# Shaping an antibody against an LprI-like protein

A lone proline in a loop stands out at this site, which otherwise mixes lysine-rich helices with a few acidic and aliphatic residues. The target is a lysozyme inhibitor LprI-like N-terminal domain-containing protein, and the binder is an antibody Fv. None of these antibodies has been made or assayed, so all structures and binding effects are predictions.

Target sequence: MKSLFLFLLLTTGSLVAFSQTQSAMNKQAGQDYKDADKKLNDIYQLILKDYAANKAFISNLKDAQRIWIQFRDAQVKAMYPAAAKNYGSVFPMCRANYLTELTHQRTEALRVWLNGLPQGDVCTGSIGDKTGN

Starting antibody: VH: DVQLQESGPSLVKPSQTLSLTCSVTGDSITSDSWSWIRKFPGNRLEYMGYVDYDGDTFYNPSLKSRISITRDTSKNQYYLDLNSVTTEDTATYYCANRNLRYWGQGTLVTVSA VL: DIVLTQSPATLSVTPGNSVSLSCRASQSVGIDLHWYQQKSHESPRLLIKAADILMSGIPSRFSGSGSGTDFTLSINSVETEDFGMYFCQQGRSDHYTFGGGTKLEIK

Predicted starting complex, target first:
């Protein structure tokens, strides 16, 4: 990116080069979100597989994930309530970056069912309880 | 706090059945699914299969005609039976839970005439 | 069967240096790829779950990366207690398979 900005200064300010830079950043941000979403779904599916015998946990986790998706979409609408055209050419990048941030936070909240809690933590709940028995 | 311990013979003759027991302490075996894994001379690991909390099983296709994994919830134990063994079944046998986080210490079983 | 190929087979390192161990799957396993350490006369120990999730109690000098078919275990500043065998394992199907292992030894 720094080299591209330097070349823009040397090439007398081509609008096509600058537009290509923002278009490339929008596409990269969109791909980053798709990767974050895929990671979250992969983590979620591994938890479902690992805890399949704990039916109460699985039912509640599925409900929580459905509600989280609704929360994620509502949170994005609260951040960007106006029509997309009102936010300029950076908007696709900004929206995708916000989705990525929310998705990473959810992934971190779910990781404990895969890696456990520190030794001595007494607030374990369903973490490690594969069957609910 | 879950602990697993393998037990059984260390020497088995060819064509016989290898039978091992895994004793589980620190939790009920109904709380997870349970696996057998073996390590051959030369450090090759092979997943053999599991029995789940419902008693359903998965067996490695290469062993399917010879393997049985069963459990006894009243004793908190599960078992490996491997029929018609040959010297190629010589290995260290491990019990573990299904996600392979908790392992027994392993038991060497030698198949020899 | 999903074949996992680990490289190198043996890795000689001076303590304090950093290393990377490779595991390649014959088909995509997503992130369902796990790393184990096994020292002489010990049982395997799960280090990394789901490609990059460090297990509780494992030193932070261990890290994992990758998805699909190409995976890496990295050890930053190897310590003498780290020498031993390292195995990758895929759980994409019920037929779990392991890599052939990488022996980490003192140079």
């Amino acid at each position: 990116m720094k080299s591209l900005f330097l070349f823009l200064l040397l090439t007398t300010g081509s609008l096509v080069a600058f537009s290509q830079t923002q278009s490339a950043m929008n596409k990269q941000a969109g791909q980053d979100y798709k990767d974050a979403d895929k990671k979250l779904n992969d983590i979620y599916q591994l938890i479902l597989k690992d805890y399949a015998a704990n039916k109460a946990f699985i039912s509640n986790l599925k409900d929580a994930q459905r509600i989280w998706i609704q929360f994620r979409d509502a949170q994005v609408k609260a951040m960007y309530p106006a029509a997309a055209k009102n936010y300029g050419s950076v908007f696709p990048m900004c929206r995708a970056n916000y989705l990525t941030e929310l998705t990473h936070q959810r992934t971190e909240a779910l990781r404990v069912w895969l890696n456990g809690l520190p030794q001595g933590d007494v607030c374990t709940g369903s973490i490690g309880d594969k069957t609910g028995n | 706090d879950v602990q697993l311990q393998e037990s059984g013979p260390s020497l088995v003759k060819p064509s016989q059945t290898l039978s091992l027991t895994c004793s589980v302490t620190g939790d009920s075996i109904t709380s997870d699914s349970w696996s057998w894994i073996r390590k051959f001379p030369g450090n090759r690991l092979e997943y053999m299969g599991y029995v789940d909390y419902d008693g359903d099983t998965f067996y490695n296709p290469s062993l399917k005609s010879r393997i049985s994994i069963t459990r006894d919830t009243s004793k908190n134990q599960y078992y490996l039976d491997l029929n018609s063994v040959t010297t190629e079944d010589t290995a260290t046998y491990y019990c573990a839970n299904r996600n392979l986080r908790y392992w027994g210490q392993g038991t060497l079983v030698t198949v020899s005439a | 069967d999903i074949v996992l190929t680990q490289s190198p087979a043996t890795l000689s390192v001076t303590p304090g240096n950093s290393v990377s161990l490779s595991c390649r799957a014959s088909q995509s396993v997503g992130i369902d790829l796990h790393w184990y350490q096994q020292k002489s006369h010990e049982s395997p120990r799960l280090l990394i779950k789901a490609a990059d999730i460090l297990m509780s109690g494992i030193p932070s000098r261990f890290s994992g990366s990758g998805s699909g078919t190409d995976f890496t275990l990295s050890i930053n500043s190897v310590e003498t207690e780290d020498f031993g065998m390292y195995f990758c394992q895929q759980g994409r199907s019920d037929h779990y398979t392991f890599g052939g292992g990488t022996k980490l030894e003192i140079k």

Numbering runs sequentially along each chain. Every variant is compared with the parent sequence, the best design up to that point.

## Heavy Asp32→Val, light Ile31→Val, light Asp32→Tyr

What happens when CDR-H1 and CDR-L1 each lose a negative charge and an isoleucine shortens?

The variant is predicted to be damaging, and the starting antibody remains the parent sequence. Neither docks reliably in the model, so contacts cannot explain the difference.

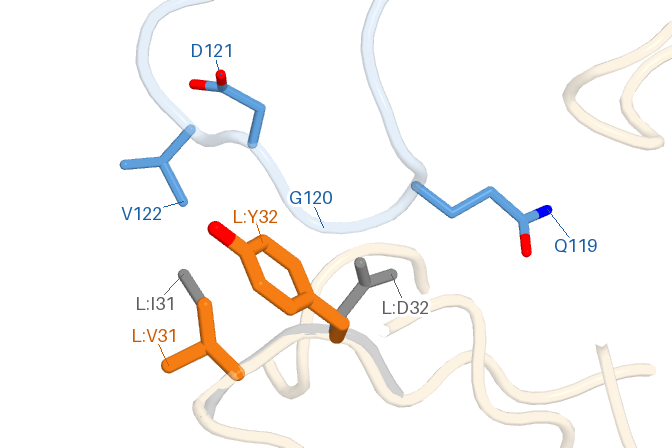
Light Asp32→Tyr and Ile31→Val near target Gln119 to Val122, with the parent overlaid on the variant's pose, old side chains gray, new ones orange and target residues blue. Throughout, dashed lines are the polar contacts of just the one model drawn; a bond that most other predictions lack is treated as absent in the text.

## Heavy Tyr53→Trp, light Met55→Asn, light Arg92→Asn

How does a larger CDR-H2 ring fare alongside asparagines in CDR-L2 and CDR-L3?

The calculation disfavors this set, and it is dropped. The antibody's placement remains too uncertain to suggest why.

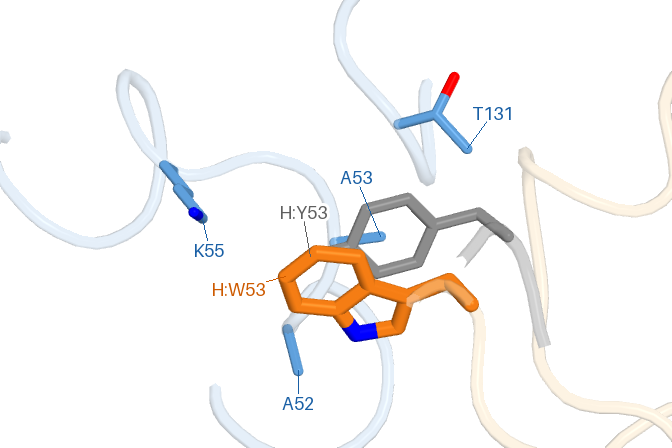
Heavy Tyr53→Trp near target Ala52, Ala53, Lys55 and Thr131.

## Light Gly30→Asp, Ser56→Tyr, Tyr96→Lys

What follows from one mutation in each light-chain CDR?

Together they are predicted to be advantageous, and all three enter the parent sequence. The antibody now has a credible placement, with light Tyr56 of CDR-L2 lying against target Asn115, Gly116, Leu117 and Pro118. Light Asp30 and Lys96 make no consistent contact. Aromatic rings pack well on proline, making the tyrosine a plausible contributor, although its effect is not isolated.

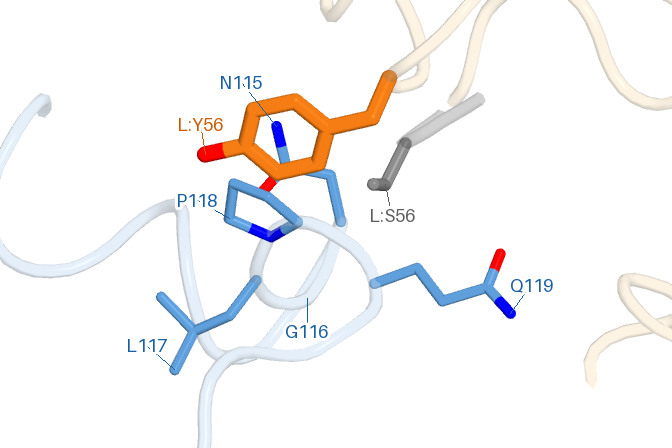
Light Ser56→Tyr beside target Asn115 to Gln119.

## Heavy Asn99→Thr, heavy Arg101→His, light Asp32→Trp

What if two CDR-H3 mutations accompany a tryptophan in CDR-L1?

This variant is strongly disfavored by the calculation and discarded. In the parent, heavy Asn99 only grazes target Asp50 and Lys130, and heavy Arg101 brushes target Asn115. Light Asp32, however, rests on target Leu46 and forms a salt bridge with target Lys49. Bulky, neutral tryptophan cannot supply that bridge, which may explain why reliable docking disappears.

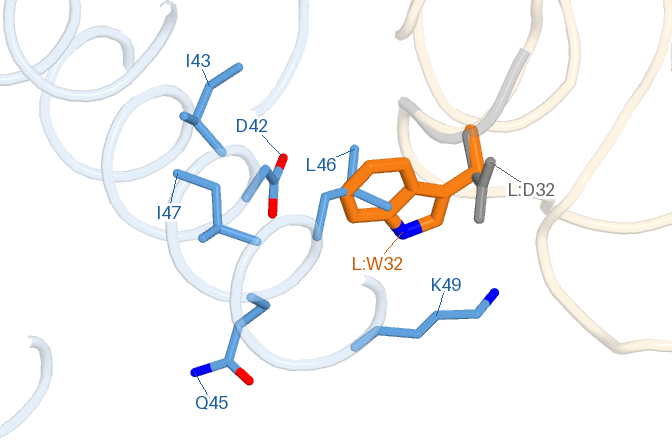
Light Asp32→Trp overlaid on the parent's pose, near target Leu46 and Lys49.

## Heavy Ser31→Gly, Tyr53→Phe, Arg98→Gly

What does trimming a side chain in each heavy-chain CDR do?

The calculation favors the result, which becomes the parent sequence. Without its hydroxyl, heavy residue 53 lies against target Ala52 and Ala53 instead of Ala53 and Thr131, a reasonable nonpolar match. Heavy Gly31 only skims the target, as serine does, and heavy position 98 has no lasting contact either way. Elsewhere, light framework Lys49 gains a salt bridge with target Asp50, so the benefit may be partly indirect.

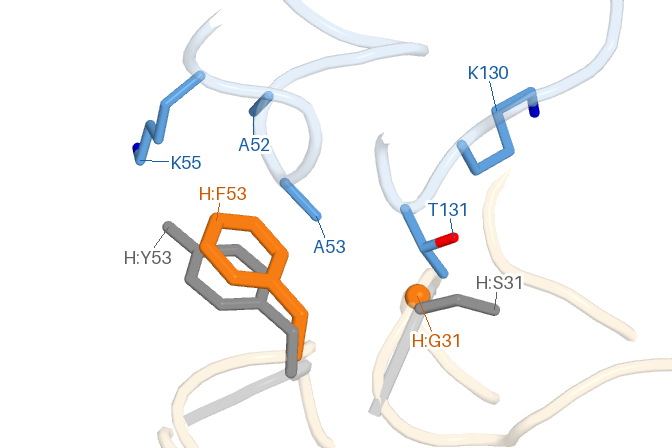
Heavy Tyr53→Phe and Ser31→Gly near target Ala52, Ala53, Lys130 and Thr131, with the parent overlaid on the variant's pose.

## Heavy Gly31→Thr, light Ile31→Thr, light Gly91→Glu

How do threonines in both first CDRs combine with a CDR-L3 glutamate?

They are predicted to be severely damaging and are left behind. The parent's light Ile31 nestles among target Lys39, Asp42, Ile43 and Leu46, while the light Gly91 backbone hydrogen-bonds to target Lys49. The variant has no dependable placement, perhaps because smaller, more polar threonine fills that patch poorly or glutamate disturbs the backbone bond.

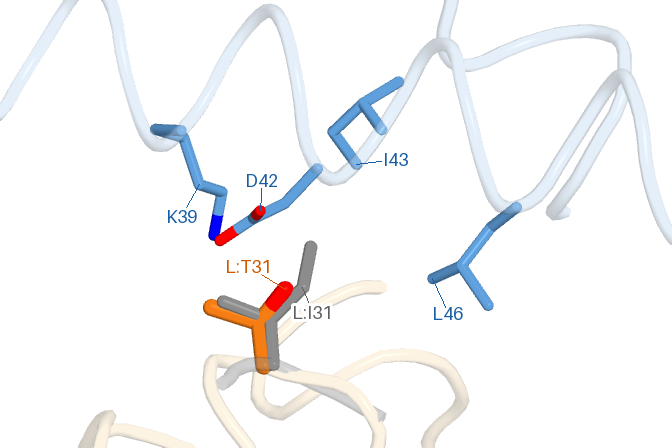
Light Ile31→Thr overlaid on the parent's pose, among target Lys39, Asp42, Ile43 and Leu46.

## Heavy Phe53→Leu, light Met55→Asn, light Tyr56→Leu

What happens when two rings become leucines and a methionine turns polar?

The calculation strongly disfavors this, so the parent stands. Docking becomes uncertain after three packing residues change at once: heavy Phe53 on the target alanines, light Met55 on target Asn115, and light Tyr56 on target Leu117 and Pro118. The smaller replacements may cover these surfaces less well.

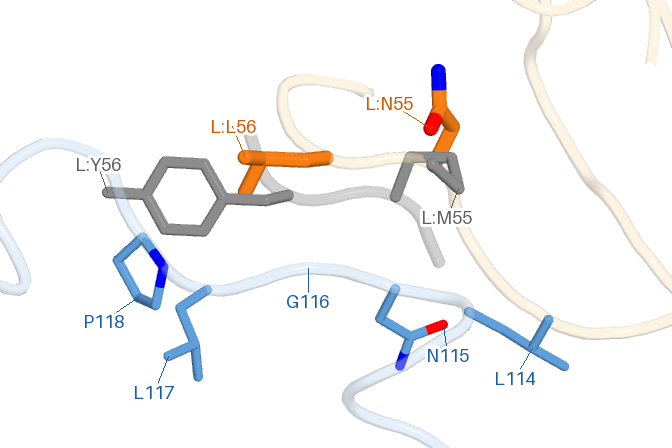
Light Tyr56→Leu and Met55→Asn beside target Leu114 to Pro118.

## Heavy Phe53→Leu, light Asp30→Pro, light Met55→Trp

How does the same heavy-chain leucine fare with proline in CDR-L1 and tryptophan in CDR-L2?

Severe damage is predicted, and nothing is kept. In the current parent, light Asp30 forms a salt bridge with target Lys38 while touching the like-charged target Asp42. Proline removes that charge and restricts the backbone, but any of the three mutations could account for the unsettled docking.

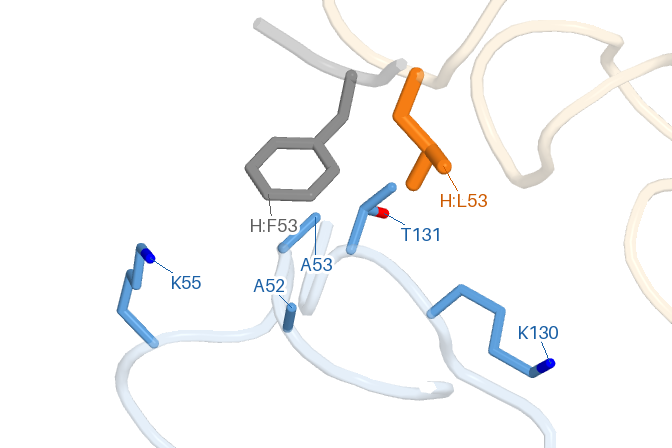
Heavy Phe53→Leu near target Ala52, Ala53 and Lys55.

## Light Leu54→Trp, Met55→Thr

What if one CDR-L2 residue grows while its neighbor shrinks?

The pair is strongly disfavored by the calculation and set aside. Light Leu54 only brushes target Asn115, whereas light Met55 packs against it. The variant cannot be placed reliably; threonine may lack methionine's reach, or tryptophan may crowd the loop.

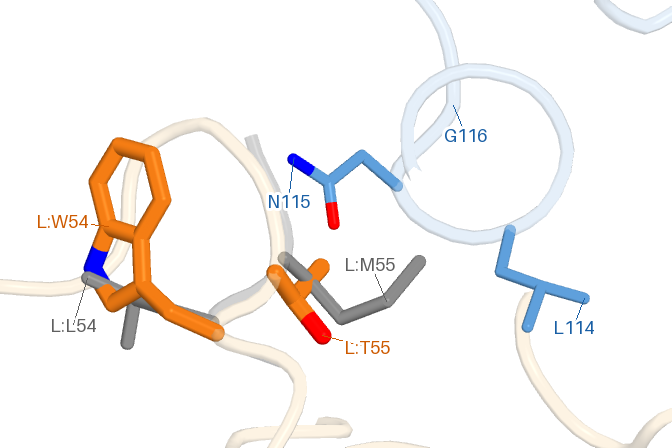
Light Met55→Thr and Leu54→Trp near target Leu114, Asn115 and Gly116.

## Heavy Gly31→Ser, light Tyr56→Ser, light Ser93→Thr

What comes of restoring two original serines and adding a CDR-L3 threonine?

The variant is predicted to be highly damaging, leaving the parent unchanged. Heavy Gly31 and light Ser93 have little or no target contact, so losing the light Tyr56 ring from target Leu117 and Pro118 seems the likeliest reason that docking becomes uncertain.

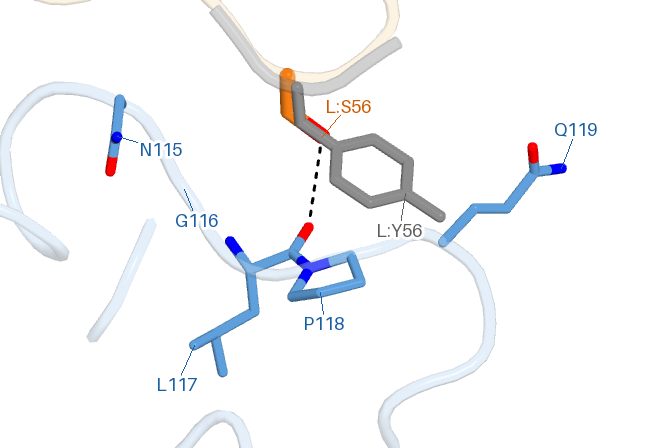
Light Tyr56→Ser beside target Asn115 to Gln119.

## Light Asp30→Ser, Tyr56→Lys

How does the design respond to a more positive light chain?

The calculation strongly disfavors both mutations together, and neither is retained. They remove the acid paired with target Lys38 and the ring lying on target Pro118, and no clear placement remains. Extra positive charge may also suit this lysine-rich site poorly.

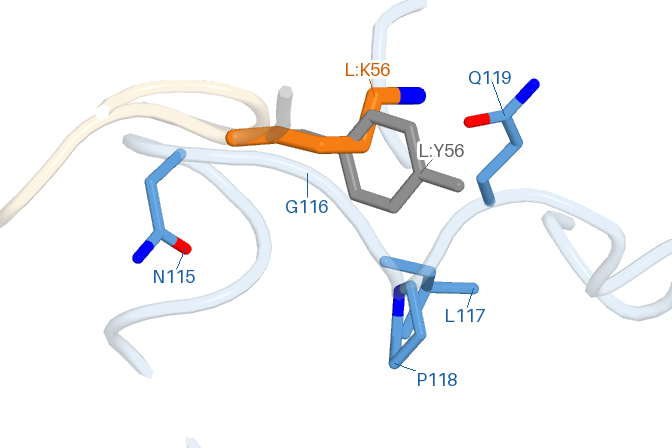
Light Tyr56→Lys beside target Asn115 to Gln119.

## Heavy Asp52→Ser, Asp54→Glu

What happens when CDR-H2 loses one acid and lengthens another?

This pair is predicted to be advantageous and joins the parent sequence. Neither aspartate contacts the target consistently, nor does heavy Ser52. The longer heavy Glu54 just reaches target Lys55, suggesting some electrostatic attraction, but so faint a contact explains little.

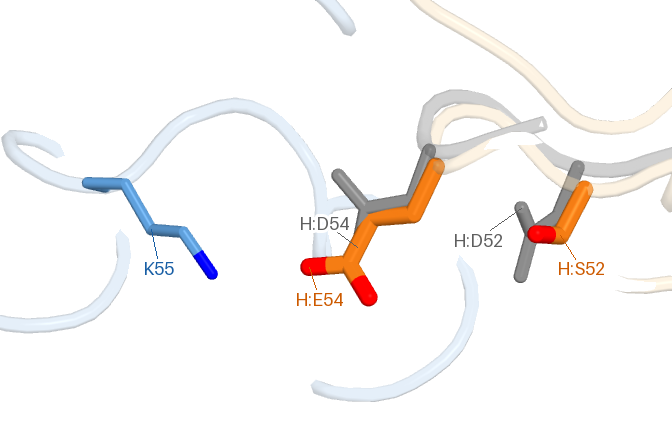
Heavy Asp54→Glu and Asp52→Ser with target Lys55.

## Light Ile53→Asp, Met55→His

What if two hydrophobic CDR-L2 residues become polar?

The predicted effect is severely damaging, so the parent is kept. Light Ile53 lies against target Arg111, Leu114 and Asn115, and light Met55 also meets that asparagine. Aspartate might seem a partner for the arginine, yet docking becomes unreliable, possibly because this patch needs nonpolar packing.

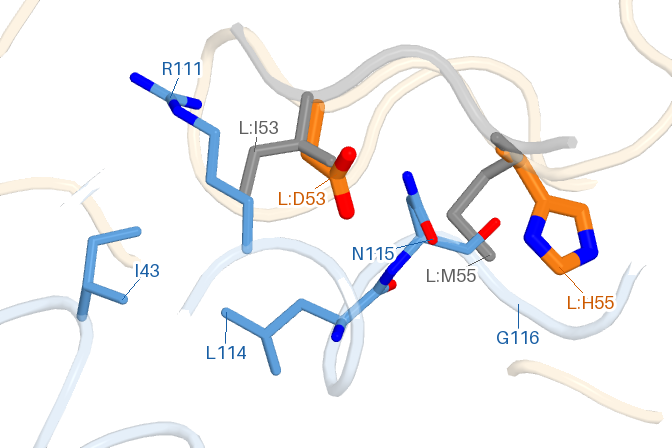
Light Ile53→Asp and Met55→His overlaid on the parent's pose, near target Arg111, Leu114 and Asn115.

## Light Ile31→Arg, Ala50→Leu, Met55→Thr

How do larger residues in CDR-L1 and CDR-L2 fare alongside threonine in place of methionine?

They are strongly disfavored by the calculation and discarded. Light Ile31 sits against target Lys39, Asp42 and Ile43, and light Ala50 grazes target Ile43 and Leu46. Added bulk may crowd this helix, though the variant's placement is too doubtful to tell.

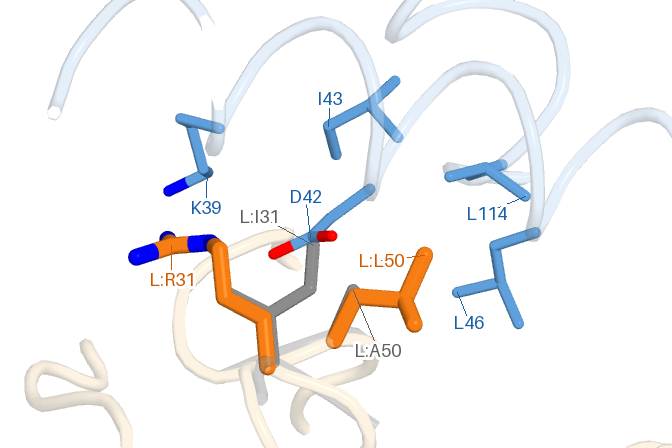
Light Ile31→Arg and Ala50→Leu overlaid on the parent's pose, near target Lys39, Asp42, Ile43 and Leu46.

## Heavy Phe53→Tyr, light Asp30→Glu, light Tyr56→Ser

What do two reversions and a longer CDR-L1 acid produce?

The combination is predicted to be highly damaging and is dropped, although it still docks. Heavy Tyr53 keeps the alanine contacts. Light Glu30 loses the bridge to target Lys38 but stays near target Asp42, presumably leaving repulsion uncompensated. Light Ser56 retains a backbone hydrogen bond with target Asn115 and adds a bond to the target Leu117 backbone, while light Ile53 gains contact with target Ile43. These gains apparently cannot offset the lost bridge and ring packing.

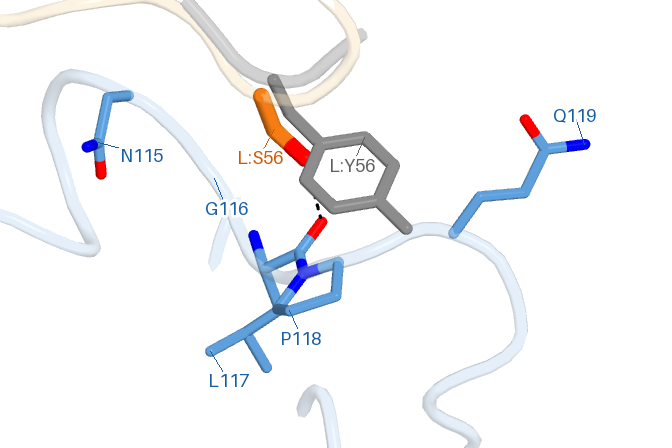
Light Tyr56→Ser with target Asn115, Leu117 and Pro118.

## Heavy Asp32→Gly, light Tyr56→Leu

What results from pairing a CDR-H1 glycine with a CDR-L2 leucine?

The calculation disfavors the variant, and the parent stays. Light Leu56 packs along target Asn115 to Pro118 but lacks the backbone hydrogen bond with Asn115. Heavy Gly32 gives up a faint contact with target Lys130, while light Asp32 gains packing against target Leu46. Either loss could contribute.

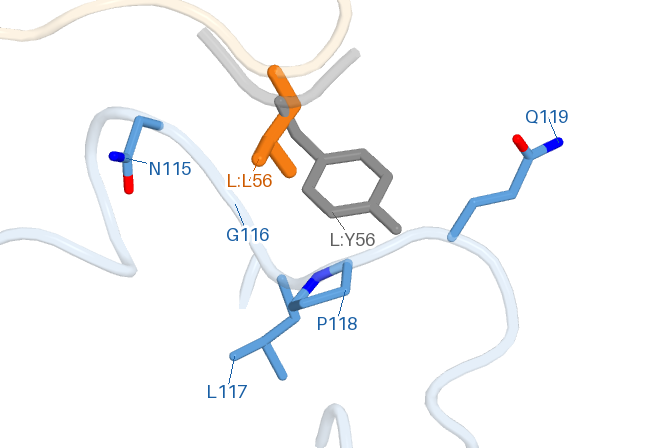
Light Tyr56→Leu beside target Asn115 to Gln119.

## The resulting antibody

The best design carries heavy Ser31→Gly, Asp52→Ser, Tyr53→Phe, Asp54→Glu and Arg98→Gly, with light Gly30→Asp, Ser56→Tyr and Tyr96→Lys. The calculation strongly favors it over the start, with moderate confidence in its interface.

Final sequence: VH: DVQLQESGPSLVKPSQTLSLTCSVTGDSITGDSWSWIRKFPGNRLEYMGYVSFEGDTFYNPSLKSRISITRDTSKNQYYLDLNSVTTEDTATYYCANGNLRYWGQGTLVTVSA VL: DIVLTQSPATLSVTPGNSVSLSCRASQSVDIDLHWYQQKSHESPRLLIKAADILMYGIPSRFSGSGSGTDFTLSINSVETEDFGMYFCQQGRSDHKTFGGGTKLEIK

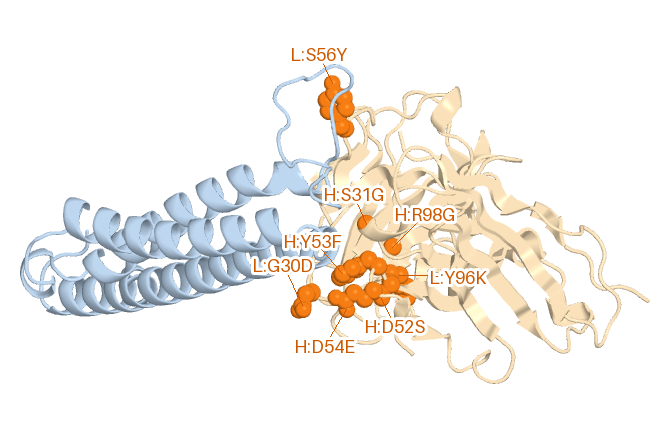
The final complex, with the target pale blue, the antibody pale orange and side chains that differ from the start as orange spheres.

## What this target wants from a binder

The predictions favor an interface carried mostly by the light chain, though every variant combines mutations, so individual preferences are inferred. Aromatic light Tyr56 covers target Leu117 and Pro118 and bonds to the Asn115 backbone. Nonpolar light Ile53 and Met55 pack nearby, and light Ile31 meets the target helix around Ile43. Heavy Phe53 adds a ring against target Ala52 and Ala53.

Complementary charges surround this packing. Light Asp30 pairs with target Lys38, light Asp32 with target Lys49, light Asp52 with target Lys39 and Arg111, and light Lys49 with target Asp50. Hydrogen bonds link heavy Asn99 to target Asp50 and the light Gly91 backbone to target Lys49.

The predictions argue against removing the light Tyr56 ring, replacing light Asp30 or Asp32, or exchanging light Ile31, Ile53 or Met55 for polar or bulkier residues. Once the antibody docks, the favored mutations lie in the heavy chain and leave these light-chain residues intact.